The target was the thioesterase PaaD.

Target sequence: MTVDASAECRIAREMFEADTASQALGIQILELDPGHAVASMVVSETMVNGHGITHGGFVFTLADTAFAMACNGYDLPAVAARADIRFLASTRLGDTLVAEAVERARYGRNGLYDVTVRRGDDVIAEFRGDSRALPRP

Starting minibinder sequence: GLYETLLLQRAGLQERLDELRRQRAEEGSSRELETEIAIAEFFLAGANQAIAALEAGDEDYDAEEDAATIHKYMKKEGILPEQLKNQ

Backbone model:
């Protein structure tokens, strides 16, 4: 049942509902609050390279989606200004990956976010993104 | 005033960053230390941006809000310059 929380994180929710790229990858949003989000993805056959290992771009997309949800959880839409990722471990077909984005700092319209991507208890990637909120119309 | 406050904040943030970078050089990197460095760099960039806006006469830039946010960070981290502790 959806409660009056429909006013919470409206921009992020509407953005994800229209995000056919993330939905095509099977990305699900598990938690969403201003400055915080958790997303999941199961590695599918279309995501692995010739060695059976998840292509890093899909891991980046999962982390980027969690980051986008977290920074768009406020009252202004925000865009990515910069991102980087460190790949710490490989993953394979059938693995469930969970990305948790947390806000580290904000000033003005700029934000700093870290995303940890996990397979179970194992950290498989660390992502850092800079966000910029769009000006009020 | 605000410009002098930002100059003091920038100097303190640079000192913090230098200390953290020394720690990394001496003790090696860690996720926690890299996060502290990233946050200090983030606020130093903010101080520089606010200072540049004041020097350019950009009246649409809210440098006072930036200074207040930087102050809260520096106070929480125990790195407020002495000149700002009475404000």
């Amino acid at each position: 049942m959806t409660v009056d929380a429909s006013a919470e994180c409206r921009i992020a929710r509407e953005m994800f509902e229209a995000d056919t790229a993330s939905q095509a990858l099977g990305i699900q949003i598990l938690e969403l609050d201003p400055g915080h989000a958790v997303a999941s993805m199961v590695v599918s056959e279309t995501m692995v390279n010739g060695h059976g290992i998840t292509h890093g771009g899909f891991v980046f997309t999962l982390a980027d989606t969690a980051f986008a949800m977290a920074c768009n959880g406020y009252d202004l839409p925000a865009v990515a200004a910069r991102a980087d990722i460190r790949f710490l471990a490989s993953t394979r077909l059938g693995d469930t990956l969970v990305a948790e984005a947390v806000e580290r700092a904000r000033y003005g319209r700029n934000g700093l976010y870290d995303v940890t991507v996990r397979r179970g208890d194992d950290v498989i990637a660390e992502f850092r993104g800079d966000s910029r909120a769009l000006p009020r119309p | 005033g605000l410009y002098e406050t930002l100059l003091l904040q920038r100097a303190g943030l640079q000192e913090r960053l230098d200390e953290l970078r020394r720690q990394r050089a001496e003790e090696g990197s860690s996720r926690e230390l890299e996060t502290e460095i990233a946050i200090a760099e983030f606020f130093l960039a903010g101080a520089n941006q606010a200072i540049a806006a004041l020097e350019a006469g950009d009246e649409d830039y809210d440098a006072e809000e930036d200074a207040a946010t930087i102050h809260k960070y520096m106070k929480k981290e125990g790195i407020l310059p002495e000149q700002l502790k009475n404000q």

All structures and outcomes below were predicted computationally, and none has been tested by experiment.

## Trial 1: positions 31 and 49

R to M at position 31 and Q to R at position 49, both in the binder's second helix, together underperformed the starting design in silico. Neither design could be placed reliably on the target, so no contacts explained the difference. The starting design remained the current lead.

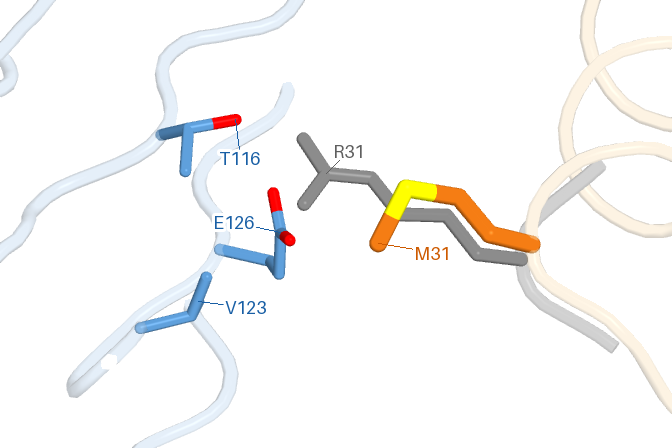
R to M at binder position 31, with the old side chain in gray, the new one in orange, and target T116, V123 and E126 in blue. In every panel, a dashed line is a polar contact in that particular model; only those that persist from model to model count as bonds in the text.

## Trial 2: position 46

G to W at position 46, also in helix 2, was predicted to impair binding. It put a bulky indole where there had been no side chain, but the binder's placement was still uncertain and the cause could not be traced. G46 was kept.

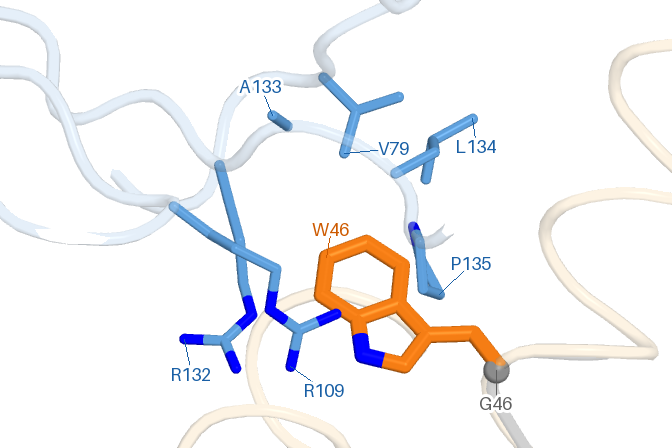
G to W at position 46, with the old binder laid onto the new pose, near target V79, R109, R132 and L134.

## Trial 3: position 49

With Q to E at position 49, the binder outperformed the starting design in silico and became the current lead. It now had a well-defined pose, with helix 2 lying against the target's strands and E49 hydrogen bonding to target Y107. Glutamine is about the same size and can also form hydrogen bonds, so the negative charge probably mattered on this arginine-rich surface.

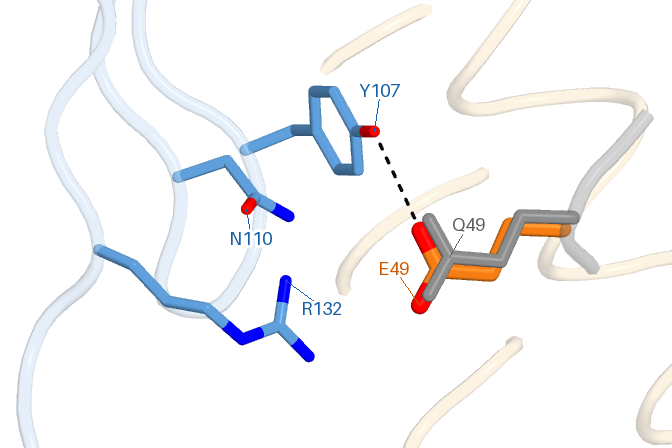
Q to E at position 49, with target Y107, N110 and R132.

## Trial 4: positions 42 and 49

Combining F to Q at position 42 with E to F at position 49 was predicted to impair binding severely. In the current lead, F42 on helix 2 rested against target A105, R106, Y107, N110, G111 and L112, while E49 bonded to Y107. The variant gave up both side chains and had no dependable pose. It was dropped, with each mutation's share of the loss unresolved.

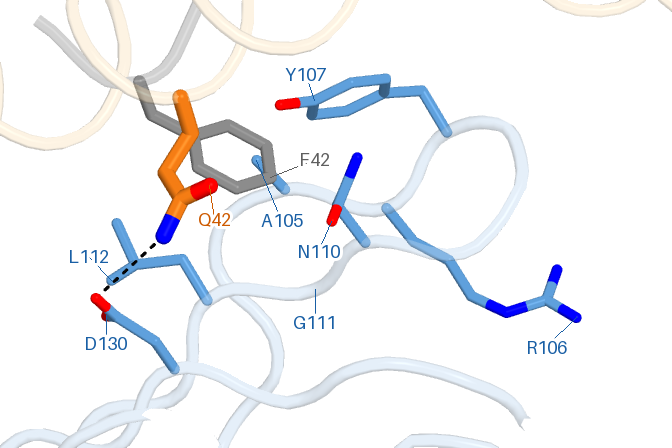
F to Q at position 42, among target A105, Y107, N110 and L112.

## Trial 5: position 42

On its own, F to T at position 42 underperformed the current lead by a wide margin in silico. The binder no longer settled in a clear position. Threonine is short and polar, and probably could not cover the patch from target A105 to L112 as the flat phenyl ring had.

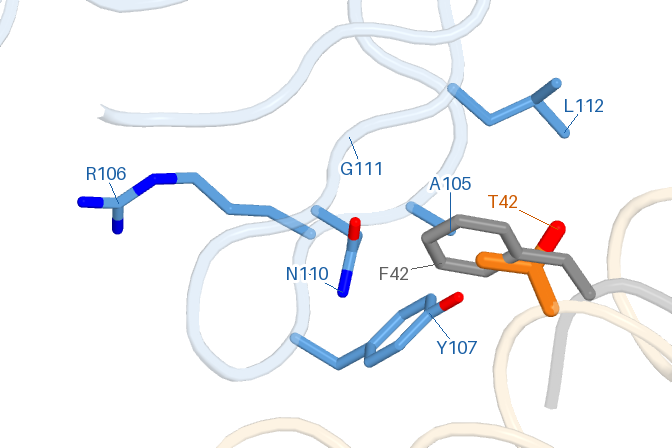
F to T at position 42, with target A105, R106, Y107, N110, G111 and L112.

## Trial 6: position 31

R to M at position 31, this time alone, was predicted to impair binding and was set aside. Binder R31 had formed a salt bridge with target E126 and a hydrogen bond to T116, although it lay near the like charge of target R104. With methionine the pose became uncertain, suggesting that those polar contacts were worth more than relief from the repulsion.

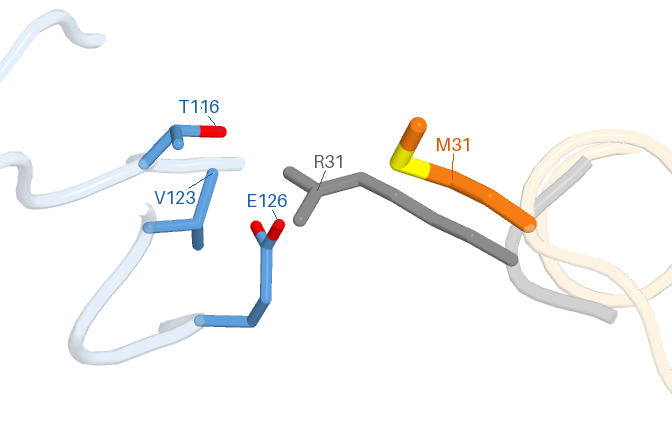
R to M at position 31, beside target T116, V123 and E126.

## Trial 7: position 38

A to W at position 38, in helix 2, underperformed in silico. Alanine had sat against target R128. Tryptophan spread over target R82, A83, D84, L112, R128, G129 and D130, with a backbone hydrogen bond to R82 and a hydrogen bond to D130. Elsewhere, gains included a salt bridge from binder E41 to target R82, while binder R31 and T35 lost contact with target T116 and R104, respectively. The contacts did not readily explain the decline, and A38 stayed.

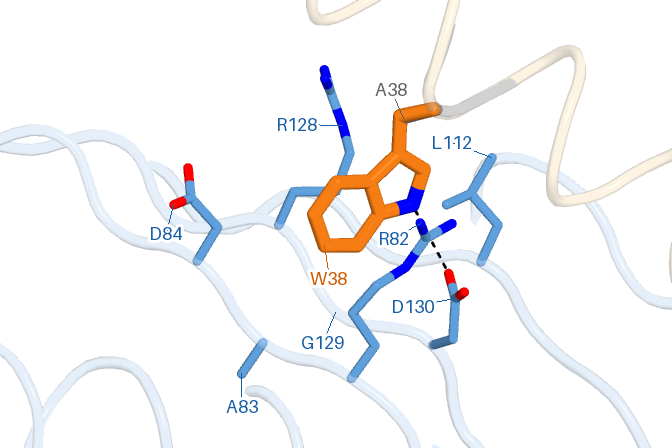
A to W at position 38, with the old binder laid onto the new pose, near target R82, L112, R128 and D130.

## Trial 8: position 45

A to Y at position 45, in helix 2, was predicted to impair binding greatly. Alanine had only grazed target Y107, and the tyrosine variant could not be placed with confidence. A large, rigid ring may have crowded Y107. The current lead stood.

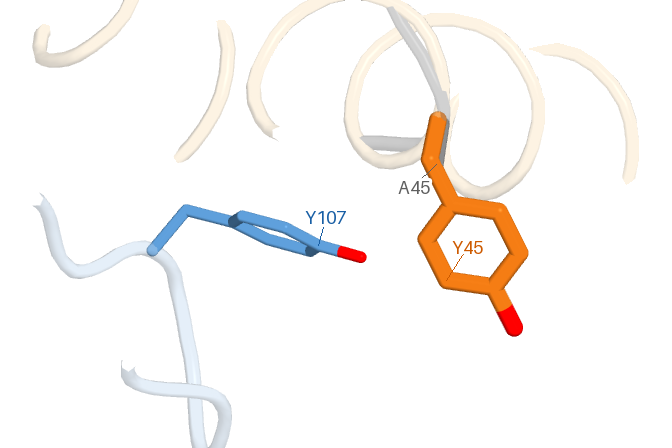
A to Y at position 45, with the variant laid onto the earlier design's pose, beside target Y107.

## Trial 9: position 42

The variant with F to K at position 42 heavily underperformed the current lead in silico. The ring's packing around target Y107 and L112 gave way to an unreliable pose. Lysine has length but no flat face, and its positive charge was probably unwelcome so close to the target's arginines.

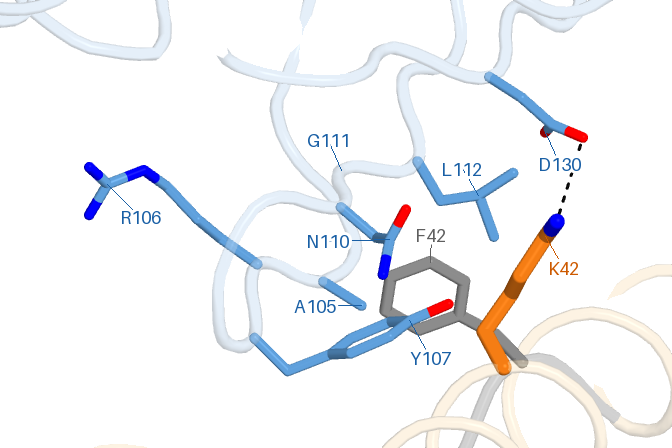
F to K at position 42, with target R106, Y107, L112 and D130.

## Trial 10: position 69

T to D at position 69, in helix 3, was predicted to improve binding, and this variant became the current lead. Aspartate kept threonine's contact with target Y107 and added a hydrogen bond to the backbone of G108, in a target loop. Binder F43 now met target R106 and Y107, and binder E65 met G108, although R31 lost its bond to target T116. A carboxylate is a good acceptor for a backbone NH and may have secured helix 3 against the loop.

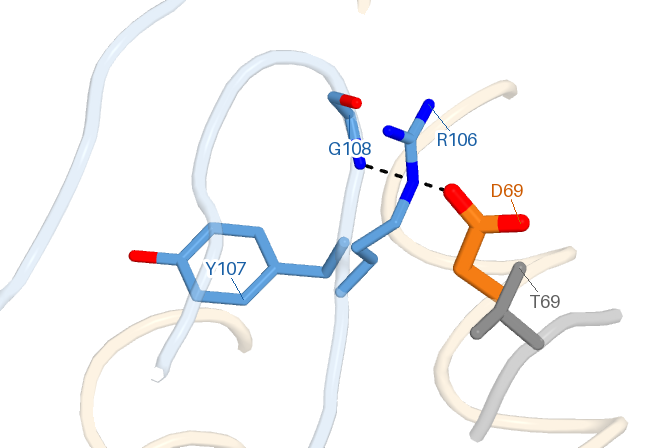
T to D at position 69, with target R106, Y107 and G108.

## Trial 11: positions 42 and 65

F to L at position 42, paired with E to Y at position 65 in helix 3, underperformed sharply in silico and was discarded. F42 had covered its strand patch and E65 had touched target G108, but no trustworthy pose remained. Leucine may have been a poor substitute for the ring, or tyrosine too bulky for the loop; the trial could not separate the two.

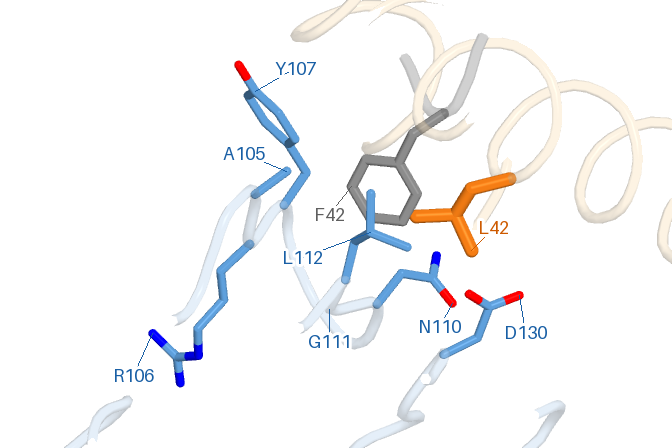
F to L at position 42, among target A105, Y107, G111 and L112.

## Trial 12: position 45

A to V at position 45 left predicted binding about the same. Like alanine, valine only brushed target Y107, so its extra methyl groups apparently added little. The current lead kept A45.

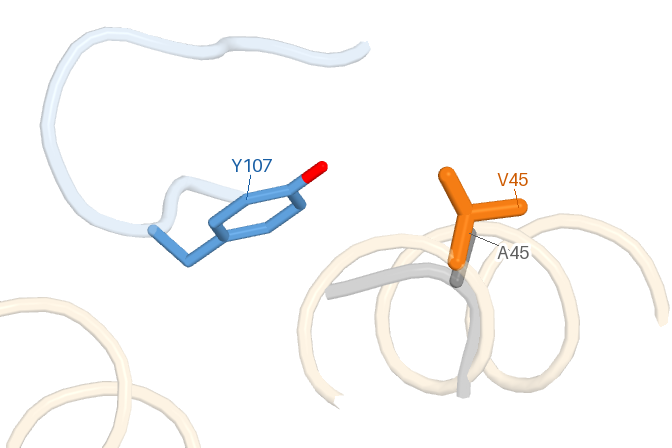
A to V at position 45, next to target Y107.

## Trial 13: position 49

E to L at position 49 was predicted to impair binding and was not adopted. The hydrogen bond to target Y107 was replaced by a glancing contact. Binder T35 also left target R104, while R31 regained its bond to target T116. As with glutamine earlier, the result suggested that a neutral side chain suited this position less than an acidic one.

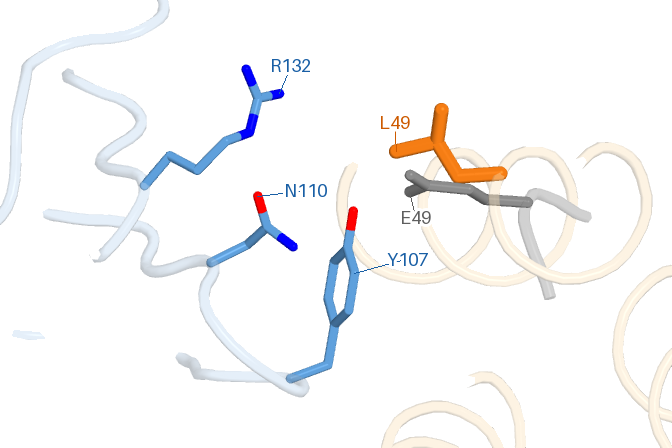
E to L at position 49, with target Y107, N110 and R132.

## Trial 14: positions 42 and 69

Together, F to Y at position 42 and D to L at position 69 underperformed the current lead in silico. Y42 kept the ring's contacts apart from target R106 and added a hydrogen bond to the backbone of G111. L69 leaned on target R106, giving up Y107 and the bond to G108. Nearby packing shifted, with binder A45 and E49 settling against target Y107 as F43 left R106 and Y107. Losing the loop bond was a plausible cause, but neither mutation was tested alone.

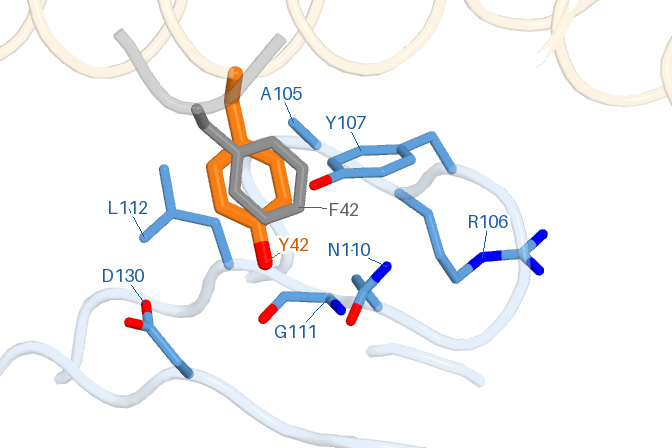
F to Y at position 42, with target A105, Y107, N110, G111 and L112.

## Trial 15: position 45

A to L at position 45 roughly matched the current lead in silico and was not carried forward. Leucine, too, made only marginal contact with target Y107, and binder F43 lost touch with target R106. The position seemed to tolerate aliphatic side chains without profiting from them.

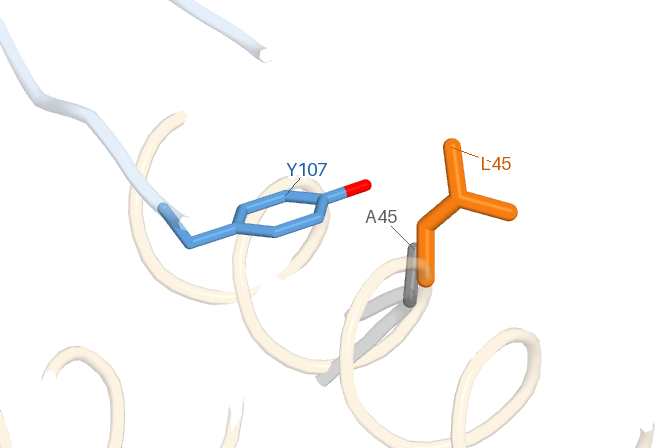
A to L at position 45, beside target Y107.

## Trial 16: position 49

E to W at position 49 was predicted to impair binding severely, so E49 stayed. Despite its size, tryptophan scarcely met target Y107, the hydrogen bond disappeared, and binder T35 came away from target R104. Loss of the charge probably contributed, but the contacts did not show why tryptophan cost more than leucine.

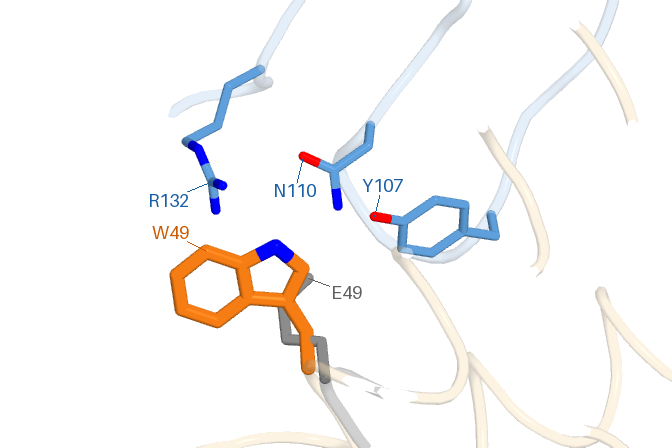
E to W at position 49, with target Y107, N110 and R132.

## Trial 17: positions 31 and 66

R to K at position 31 plus D to V at position 66, in helix 3, outperformed the current lead in silico and replaced it. Lysine preserved the salt bridge with target E126. Valine lay against target Y107 as aspartate had, and a nonpolar side chain may have suited that ring better, though neither mutation could be credited alone. Binder E49 lost its hydrogen bond to Y107, so that bond was apparently dispensable here.

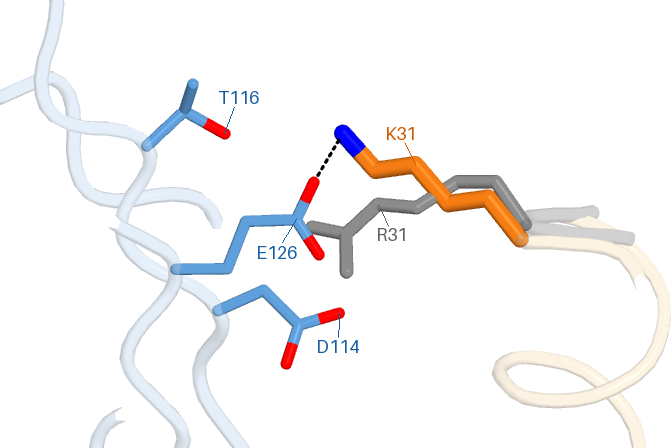
R to K at position 31, with target D114, T116 and E126.

## Trial 18: position 43

Predicted binding was essentially unchanged by F to L at position 43, in helix 2. Both side chains rested on target A105 and Y107, suggesting that hydrophobic bulk was enough and an aromatic ring optional. The current lead retained F43.

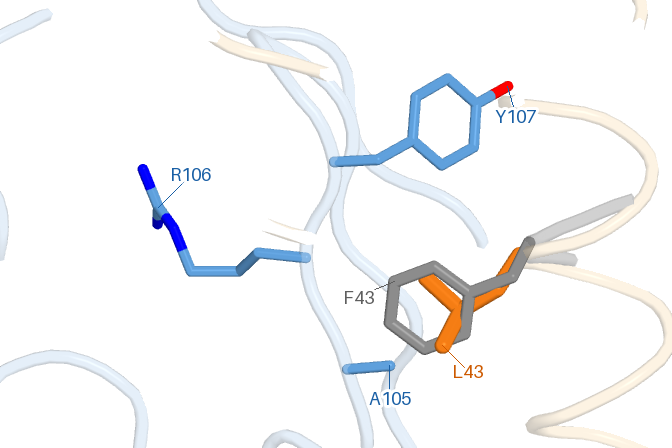
F to L at position 43, with target A105, R106 and Y107.

## Trial 19: position 69

D to T at position 69, a return to the starting residue, underperformed in silico and was rejected. Threonine still touched target Y107, but the hydrogen bond to the G108 backbone vanished, as did binder E65's contact with G108. Binder K31 gained a bond to target T116 while nearing the positive charge of R104. This mirrored trial 10 and supported a role for aspartate in holding the loop.

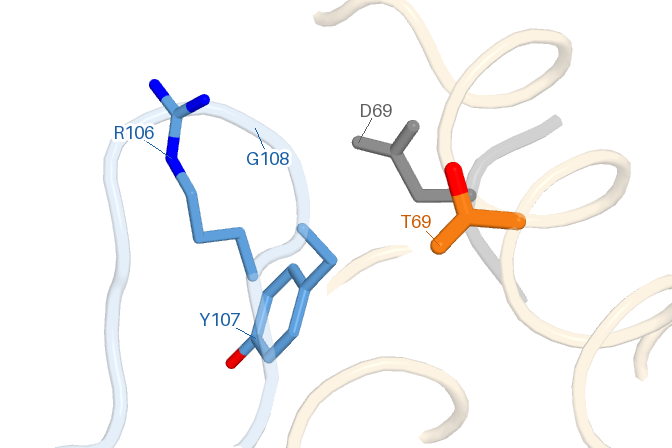
D to T at position 69, with target R106, Y107 and G108.

## The final design

The best design overall came from trial 17 and far outperformed the starting design in silico. It carried R to K at position 31, Q to E at position 49, D to V at position 66 and T to D at position 69, and its interface was predicted with confidence.

Final sequence: GLYETLLLQRAGLQERLDELRRQRAEEGSSKELETEIAIAEFFLAGANEAIAALEAGDEDYDAEEVAADIHKYMKKEGILPEQLKNQ

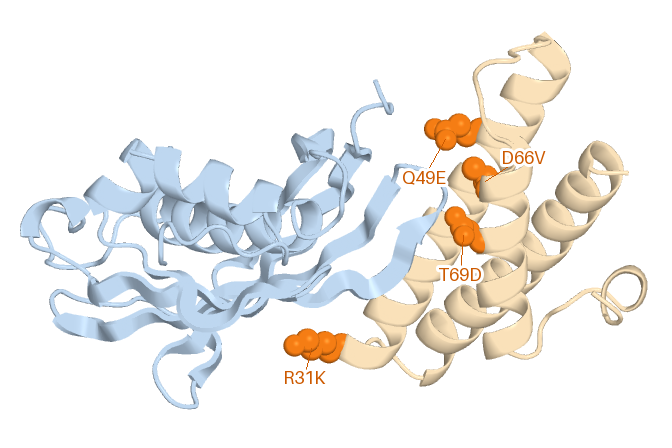
The whole final complex, with the target in pale blue, the binder in pale orange, and side chains that differ from the start as orange spheres.

## What the predictions favored

The predictions favored phenylalanine at binder position 42, lying across target A105, R106, Y107, N110, G111 and L112. Nonpolar neighbors accompanied it: phenylalanine or leucine at 43, and valine at 66 against target Y107, though valine was tested only alongside K31. Further along helix 2, T35 and I39 rested on target R104, and the small A38 on target R128.

Around this core, the favored side chains were charged. Aspartate at 69 bonded to the target's G108 backbone, with binder E65 touching the same residue. Lysine or arginine at 31 paired with target E126. Glutamate was the best residue tried at 49, possibly for its charge, since its hydrogen bond did not persist.

The predictions argued against threonine or lysine at 42, methionine at 31, neutral replacements for the acids at 49 and 69, and large aromatics at 38, 45 or 49. Extra bulk brought no predicted gain at those three positions, even where it touched more of the target.